# Substitutions in a minibinder against ribosomal protein eS6

The target is small ribosomal subunit protein eS6 from Halorubrum lacusprofundi.

Target sequence: MAEFKVVIADPNTGETFQREVDGQDANRFLGRDIGDEIGGDAVGLSEHTIAITGGSDETGRPMREDVSGTRLKELLLEGGVGFEPSREGERKRITVRGREIDNDVAQINVSVVEGDDVAAALGEGDADADDADEE

Starting binder sequence: RRPSRRYRVRAELEDREVPVTVTMWRVRGALQADFELEGGFISSAPVVRDRDGVWNAAILTPDGEIRAVRFRLERQ

A model of the two together, with the target as the first chain:
């Protein structure tokens, strides 16, 4: 059964927000790819448009748009530390996931493309016990 | 195709400064980053820059919690 933590970035304010989705809301993400734009209804942003920008699983494997499907792939990252471009520097192997969201994803990253301030729309500022919005 | 840039930063994570290696790129115009923590755990998150020039993200950590991270990038 699908369950995701969704991180919502608001580029206008420089803030990020976290929502947990399951059930029908989670189902709206299954099968979607990085780069898709969808309505924000699944994360409580009914007047917003959000773009899926990435994701991670529980074992520390990030998603990459240029890897198809739901497969795992080893990438060799190049480049020095800091601002130096790659030359003969450190290389690091990482395992990434493909761009398609499936049940193994733990965190989905979205960015607001259209809409007003996310904080106001989500009611972030309420007491920690008062997070019951409509489902 | 687009080269990823890796930055070693001192990021504020839960009021502590920790070393993090950040790799940034864009997805459909939105900025995305991988955050490599001590021990090699990598979490991917969207990043936004506020008007003070501080980068903000919420990242999955090895304990299963999503935590706020803030950092600056050094410039030449």
């Amino acid at each position: 059964m699908a369950e995701f933590k969704v991180v919502i970035a608001d580029p206008n304010t420089g803030e990020t927000f976290q929502r947990e989705v399951d059930g029908q809301d989670a189902n709206r993400f299954l099968g979607r790819d990085i780069g898709d734009e969808i309505g924000g209804d699944a994360v409580g942003l009914s007047e917003h448009t959000i773009a899926i920008t990435g994701g991670s699983d529980e074992t520390g494997r990030p998603m990459r748009e240029d890897v198809s499907g739901t497969r795992l792939k080893e990438l060799l990252l190049e480049g020095g530390v800091g601002f130096e471009p790659s030359r003969e520097g450190e290389r690091k192997r990482i395992t990434v996931r493909g761009r398609e969201i499936d049940n193994d994803v733990a965190q989905i990253n979205v960015s607001v493309v259209e809409g007003d301030d996310v904080a106001a729309a989500l009611g972030e500022g309420d007491a920690d016990a008062d997070d019951a919005d409509e489902e | 195709r687009r080269p990823s840039r890796r930055y070693r930063v001192r990021a504020e994570l839960e009021d502590r400064e920790v070393p993090v290696t950040v790799t940034m790129w864009r997805v459909r115009g939105a900025l995305q980053a991988d955050f490599e923590l001590e021990g090699g755990f990598i979490s991917s998150a969207p990043v936004v820059r506020d008007r003070d020039g501080v980068w903000n993200a919420a990242i999955l950590t090895p304990d299963g919690e999503i935590r706020a991270v803030r950092f600056r990038l050094e410039r030449q």

All structures and binding outcomes here are computed, and none is measured.

1. Problem: Are the binder substitutions I to Q at position 42 and I to H at position 66 predicted to improve on the starting baseline? Solution: No, they are a step backward. Binder position 42 trades packing against target P62 and I94 for a hydrogen bond to G82's backbone. Binder H66 hydrogen-bonds to target Q107 but leaves V7. The polar gains may not repay the lost nonpolar contact.

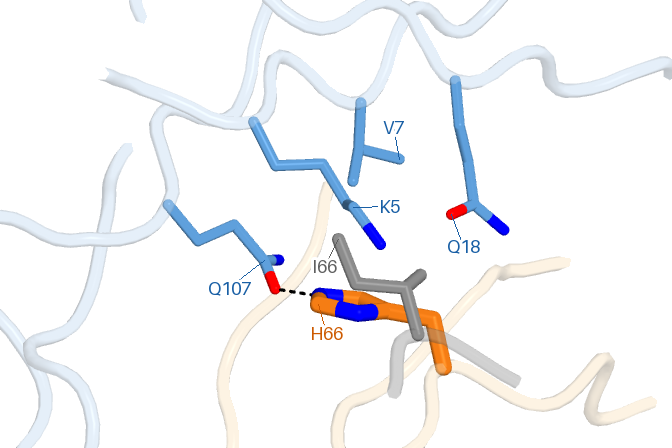
I to H at position 66 (old side chain gray, new orange), with target K5, V7, Q18 and Q107 in blue. These views use one predicted model apiece and draw its polar contacts as dashes; the text follows the consensus of the predictions, so the two can differ.

2. Problem: Would S to Y at position 4 and A to Y at position 30 alter predicted binding? Solution: Yes, it is probably weaker, so the baseline stays. Binder loop residue Y4 reaches target G80, and Y30 covers target A51, T53, S111 and V113, where alanine made little contact. However, the binder shifts and loses its salt bridge to target K92, perhaps to accommodate the rings.

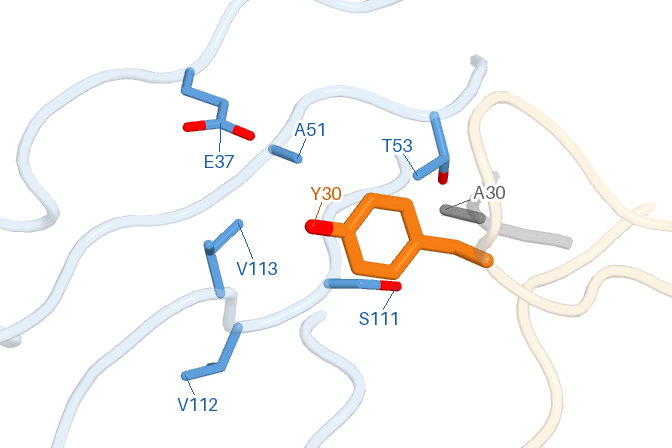
A to Y at position 30, with target A51, T53, S111 and V113.

3. Problem: Is a design with I to L at position 42 and A to Q at position 57 worth pursuing? Solution: No, predicted binding is far worse. In the baseline, binder I42 rests against target P62 and I94, while binder A57 grazes target T16. The new design cannot be placed reliably, so contacts cannot explain the drop.

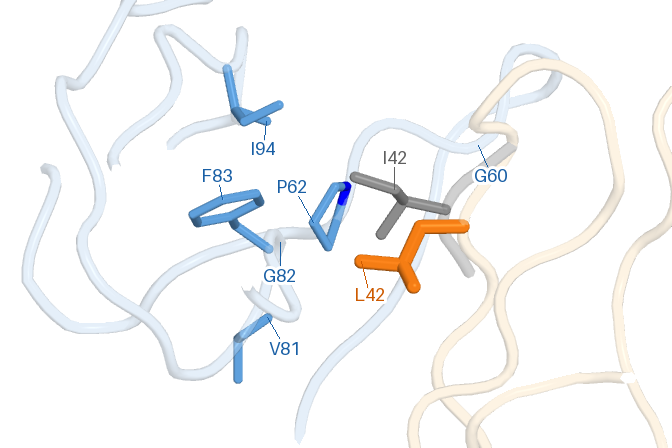
I to L at position 42, with target P62, F83 and I94.

4. Problem: True or false: A to S at position 30 and P to L at position 46 change predicted binding very little. Solution: False; it deteriorates sharply, and the binder's placement becomes uncertain. Binder P46 originally sits against target V7, A9 and N109. Leucine may fit poorly there, although neither substitution is tested alone.

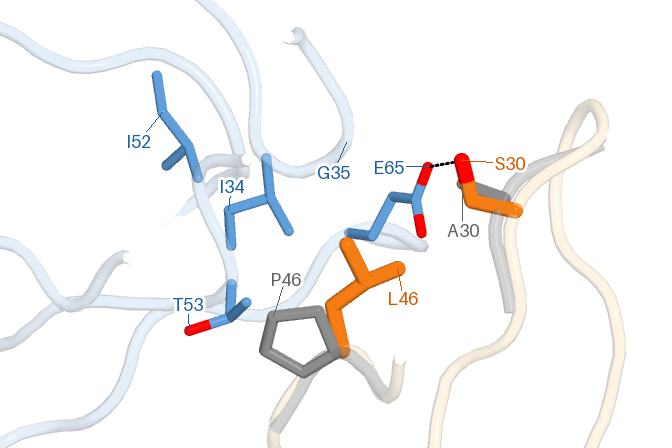
P to L at position 46 and A to S at position 30, with the old binder overlaid on the new pose and target I34, G35 and T53.

5. Problem: Do F to Y at position 41 and S to T at position 43 make predicted binding better or worse? Solution: Better, and this design becomes the baseline. In the binder's fourth strand, Y41 keeps target G60 but releases T59. Binder T43 packs against target G60 and hydrogen-bonds to its backbone and to S56, where serine hardly engaged. Threonine's methyl group may help orient its hydroxyl, though either substitution could supply the gain.

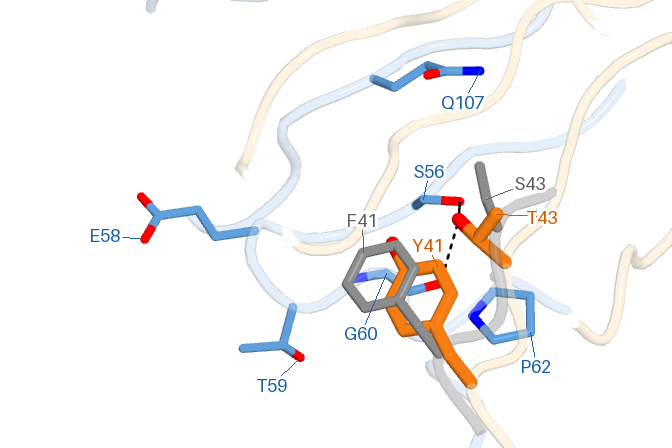
F to Y at position 41 and S to T at position 43, with target S56, T59 and G60.

6. Problem: After D to E at position 34 and D to N at position 50, does predicted binding go down? Solution: No, it goes up, and both join the baseline. Binder E34 retains aspartate's contact with target P62 and salt bridge to R64, while binder N50 eases away from target G14. Binder G40 and S44 gain hydrogen bonds, so the benefit may come from small adjustments nearby.

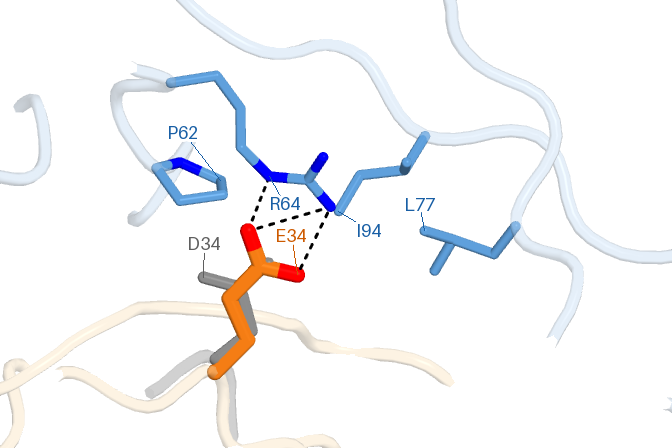
D to E at position 34, with target P62 and R64.

7. Problem: Are Q to N at position 32 and A to Q at position 58 predicted to improve on the baseline? Solution: Yes, and both are carried forward. Binder N32 keeps hydrogen bonds to target T53 and N109 and adds one to T53's backbone. Binder Q58 preserves alanine's contacts while hydrogen-bonding to target T16 and Q18. Both amides seem well matched to these polar strand residues.

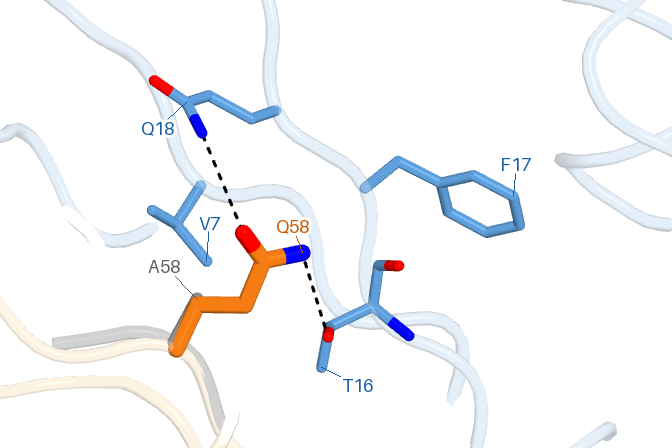
A to Q at position 58, with target V7, T16 and Q18.

8. Problem: Would Y to D at position 41 and L to Y at position 60 leave the design binding any differently? Solution: Yes, it is predicted to bind far more weakly. Binder position 41 loses target G60, and position 60 loses target E58. Binder T43 also gives up its hydrogen bonds, suggesting that the hold on this target loop matters.

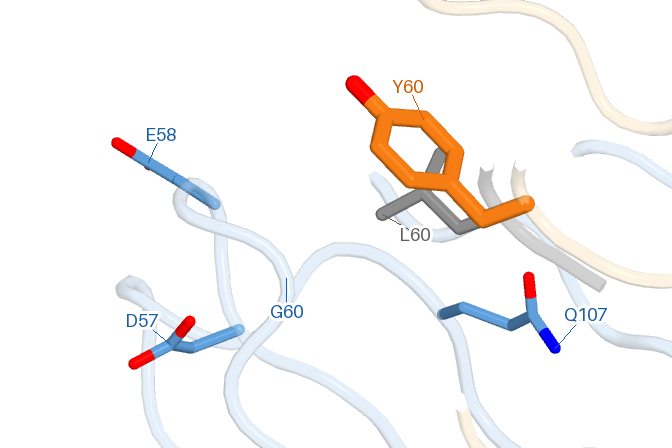
L to Y at position 60, with target E58, G60 and Q107.

9. Problem: Are V to S at position 48 and I to S at position 66 worth pursuing? Solution: Not for predicted binding, which is about unchanged, so the baseline stays. The binder sheds packing against several target residues, including P11 and V7. Its new serines hydrogen-bond to target G14, Q18 and Q107, which may compensate.

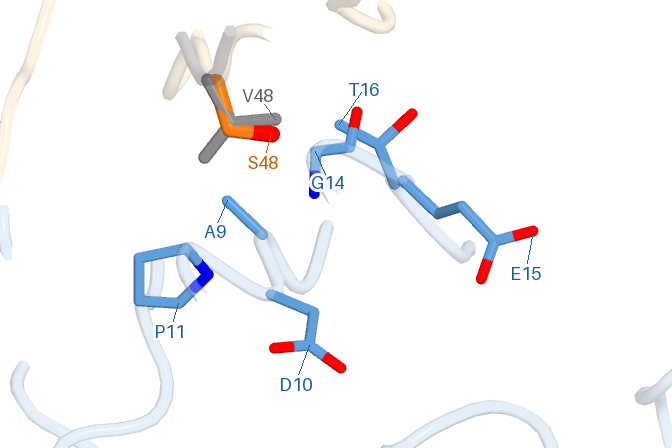
V to S at position 48, with target A9, P11, G14 and E15.

10. Problem: True or false: G to Q at position 40 and I to M at position 42 change predicted binding very little. Solution: False; it deteriorates. Binder Q40, like glycine, only brushes target K92. Binder position 42 moves from target I94 to G82, and the salt bridge from binder E36 to target K92 disappears. Isoleucine's branched shape may suit this spot better.

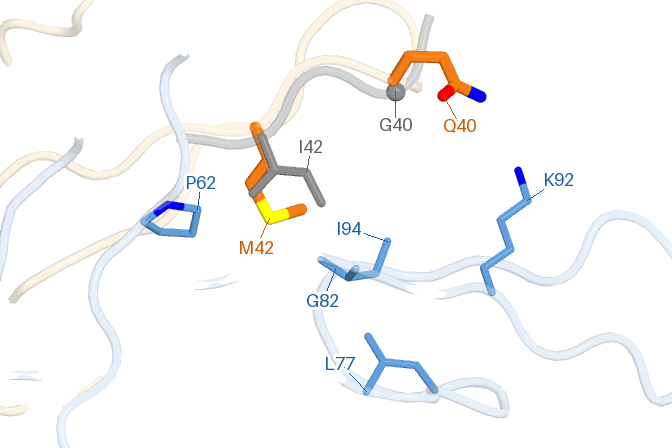
G to Q at position 40 and I to M at position 42, with target G82, K92 and I94.

11. Problem: Tell me whether T to Y at position 43 and S to T at position 44 leave predicted binding better or worse. Solution: Far worse. Binder Y43 loses threonine's hydrogen bonds to target S56 and G60, while binder T44 keeps target Q107 and N109 but loses S56 and P62. The binder shifts and breaks its salt bridge to target R64, possibly through crowding.

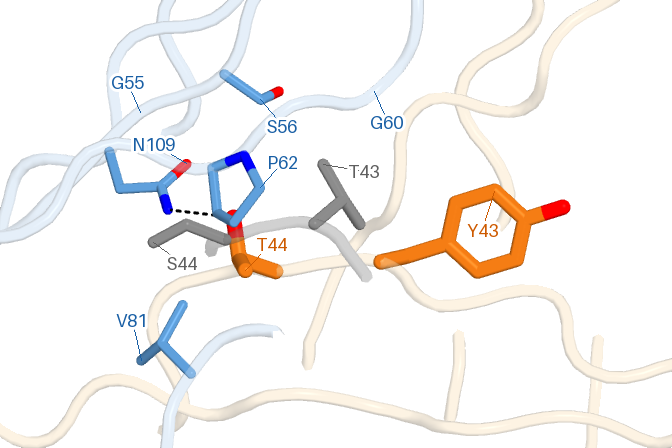
T to Y at position 43 and S to T at position 44, with target S56, G60, P62 and N109.

12. Problem: After Y to D at position 7 and E to W at position 36, does predicted binding go down? Solution: Yes, it does. Binder position 7 has no stable contact either way. Binder W36 lies against target F83, K92 and I94 but cannot form glutamate's salt bridge to K92, which may be worth more than the added packing.

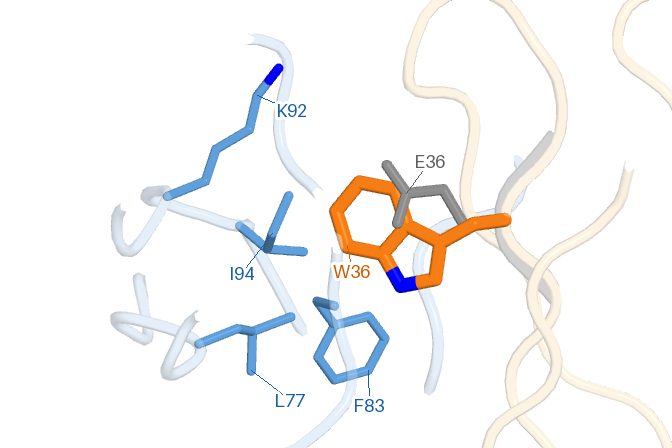
E to W at position 36, with target F83, K92 and I94.

13. Problem: Are R to Y at position 28 and Q to E at position 58 a predicted improvement? Solution: No, a step backward. Both binder positions keep their packing but lose hydrogen bonds to the target backbone, at G35 and T16 respectively. Glutamate lacks glutamine's hydrogen-bond donor, which plausibly explains the second loss.

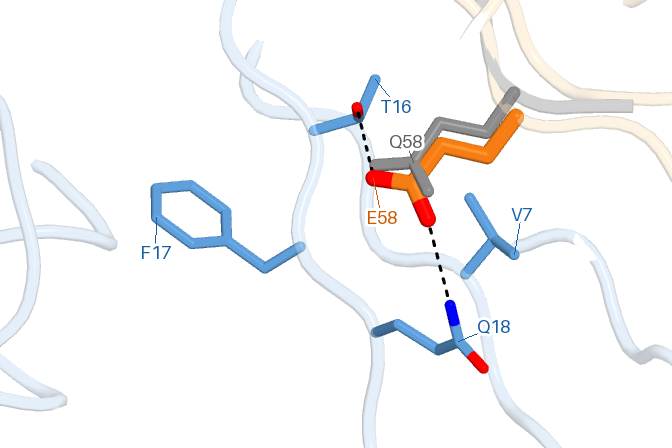
Q to E at position 58, with target V7, T16 and Q18.

14. Problem: Would S to H at position 44 and N to S at position 50 alter predicted binding? Solution: Yes, it becomes much weaker. Binder H44 reaches target M63's backbone but loses bonds to S56 and Q107, while binder S50 loosens from target G14. Binder N32 also loses target N109, suggesting that the ring disturbs its neighbours.

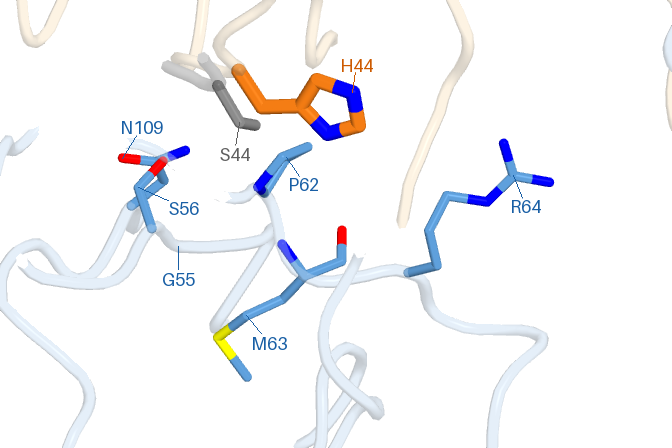
S to H at position 44, with target S56, P62, M63 and N109.

15. Problem: Is a design with S to Y at position 44 and I to N at position 66 worth pursuing? Solution: No, it is expected to bind far worse. Binder Y44 leaves target S56 and reaches V81 and G82, while binder N66 exchanges target V7 for hydrogen bonds to Q18 and Q107. The binder moves, and its N32 loses bonds to target T53 and N109, again consistent with crowding at position 44.

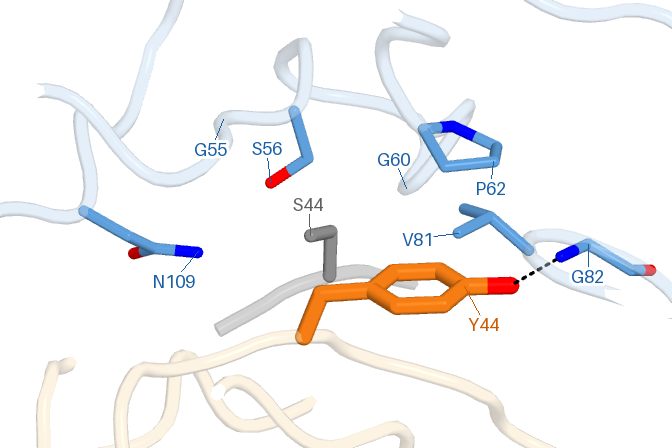
S to Y at position 44, with target S56, P62, V81 and G82.

16. Problem: True or false: R to L at position 5 and G to W at position 40 change predicted binding very little. Solution: False; it worsens. Binder L5 gains target V81 and G82, where arginine had no lasting contact, while binder W40 finds no stable partner. Elsewhere, a hydrogen bond to target G35 and binder I66's contact with target V7 vanish. The cause remains unclear.

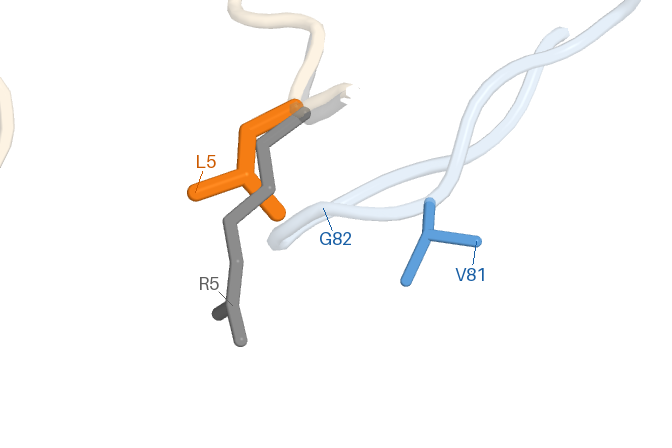
R to L at position 5, with target V81 and G82.

17. Problem: Do R to G at position 6 and A to L at position 30 make predicted binding better or worse? Solution: Neither; it looks about equal, and the baseline stays. Binder R6 only skims the target, so glycine presumably sacrifices little. Binder L30 meets target T53 and S111 more fully than alanine, without evident net benefit.

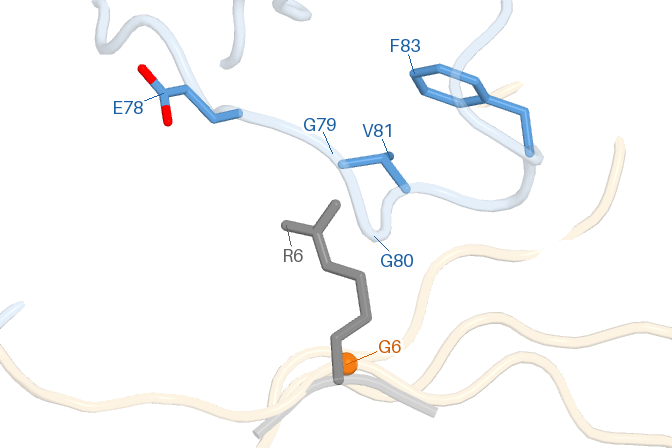
R to G at position 6, with target G80, V81 and F83.

18. Problem: After S to M at position 44 and V to D at position 48, does predicted binding go down? Solution: Yes, steeply, and no dependable placement emerges. Methionine removes the binder hydroxyl that bonds to target N109, and aspartate puts charge where valine met target A9 and P11. Either could be responsible.

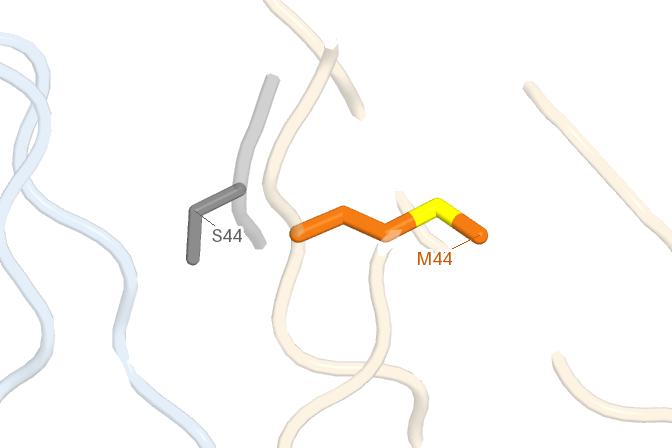
S to M at position 44, with the old binder overlaid on the new pose.

The best overall is design 7, which combines the substitutions of designs 5, 6 and 7. Its interface is confidently modelled, and it is predicted to bind far better than the start.

Final binder sequence: RRPSRRYRVRAELEDREVPVTVTMWRVRGALNAEFELEGGYITSAPVVRNRDGVWNAQILTPDGEIRAVRFRLERQ

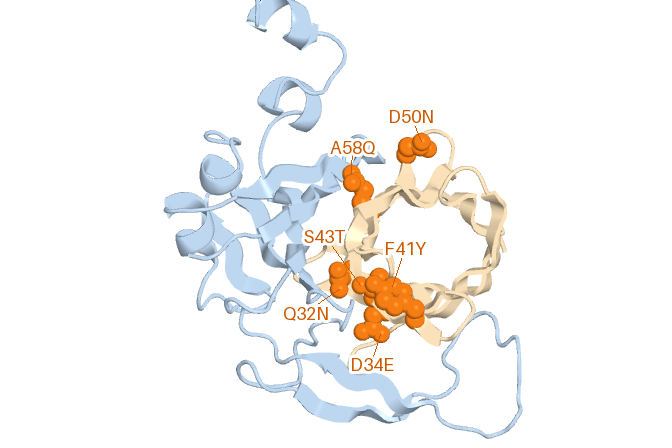
The final complex, with the target pale blue, the binder pale orange and side chains that differ from the start as orange spheres.

Because substitutions come in pairs, preferences at single positions are inferences. Along the binder's fourth strand, the predictions favor aromatic Y41 at target G60, branched I42 at target I94, and compact P46 at target V7 and A9. Between them, the small hydroxyl-bearing T43 and S44 bond to target S56, G60, Q107 and N109.

Around that strand, they favor acidic binder E34 and E36 opposite target R64 and K92. They also favor hydrogen-bond donors: binder R28 for target G35, binder N32 for target T53 and N109, and binder Q58 for target T16 and Q18. Binder positions 48 and 66 tolerate serine together.

The predictions disfavor designs that enlarge binder S44, replace I42, add bulk at 40, or place a ring at 43 or an acid at 41. Extra packing tends not to pay when it costs existing hydrogen bonds or salt bridges.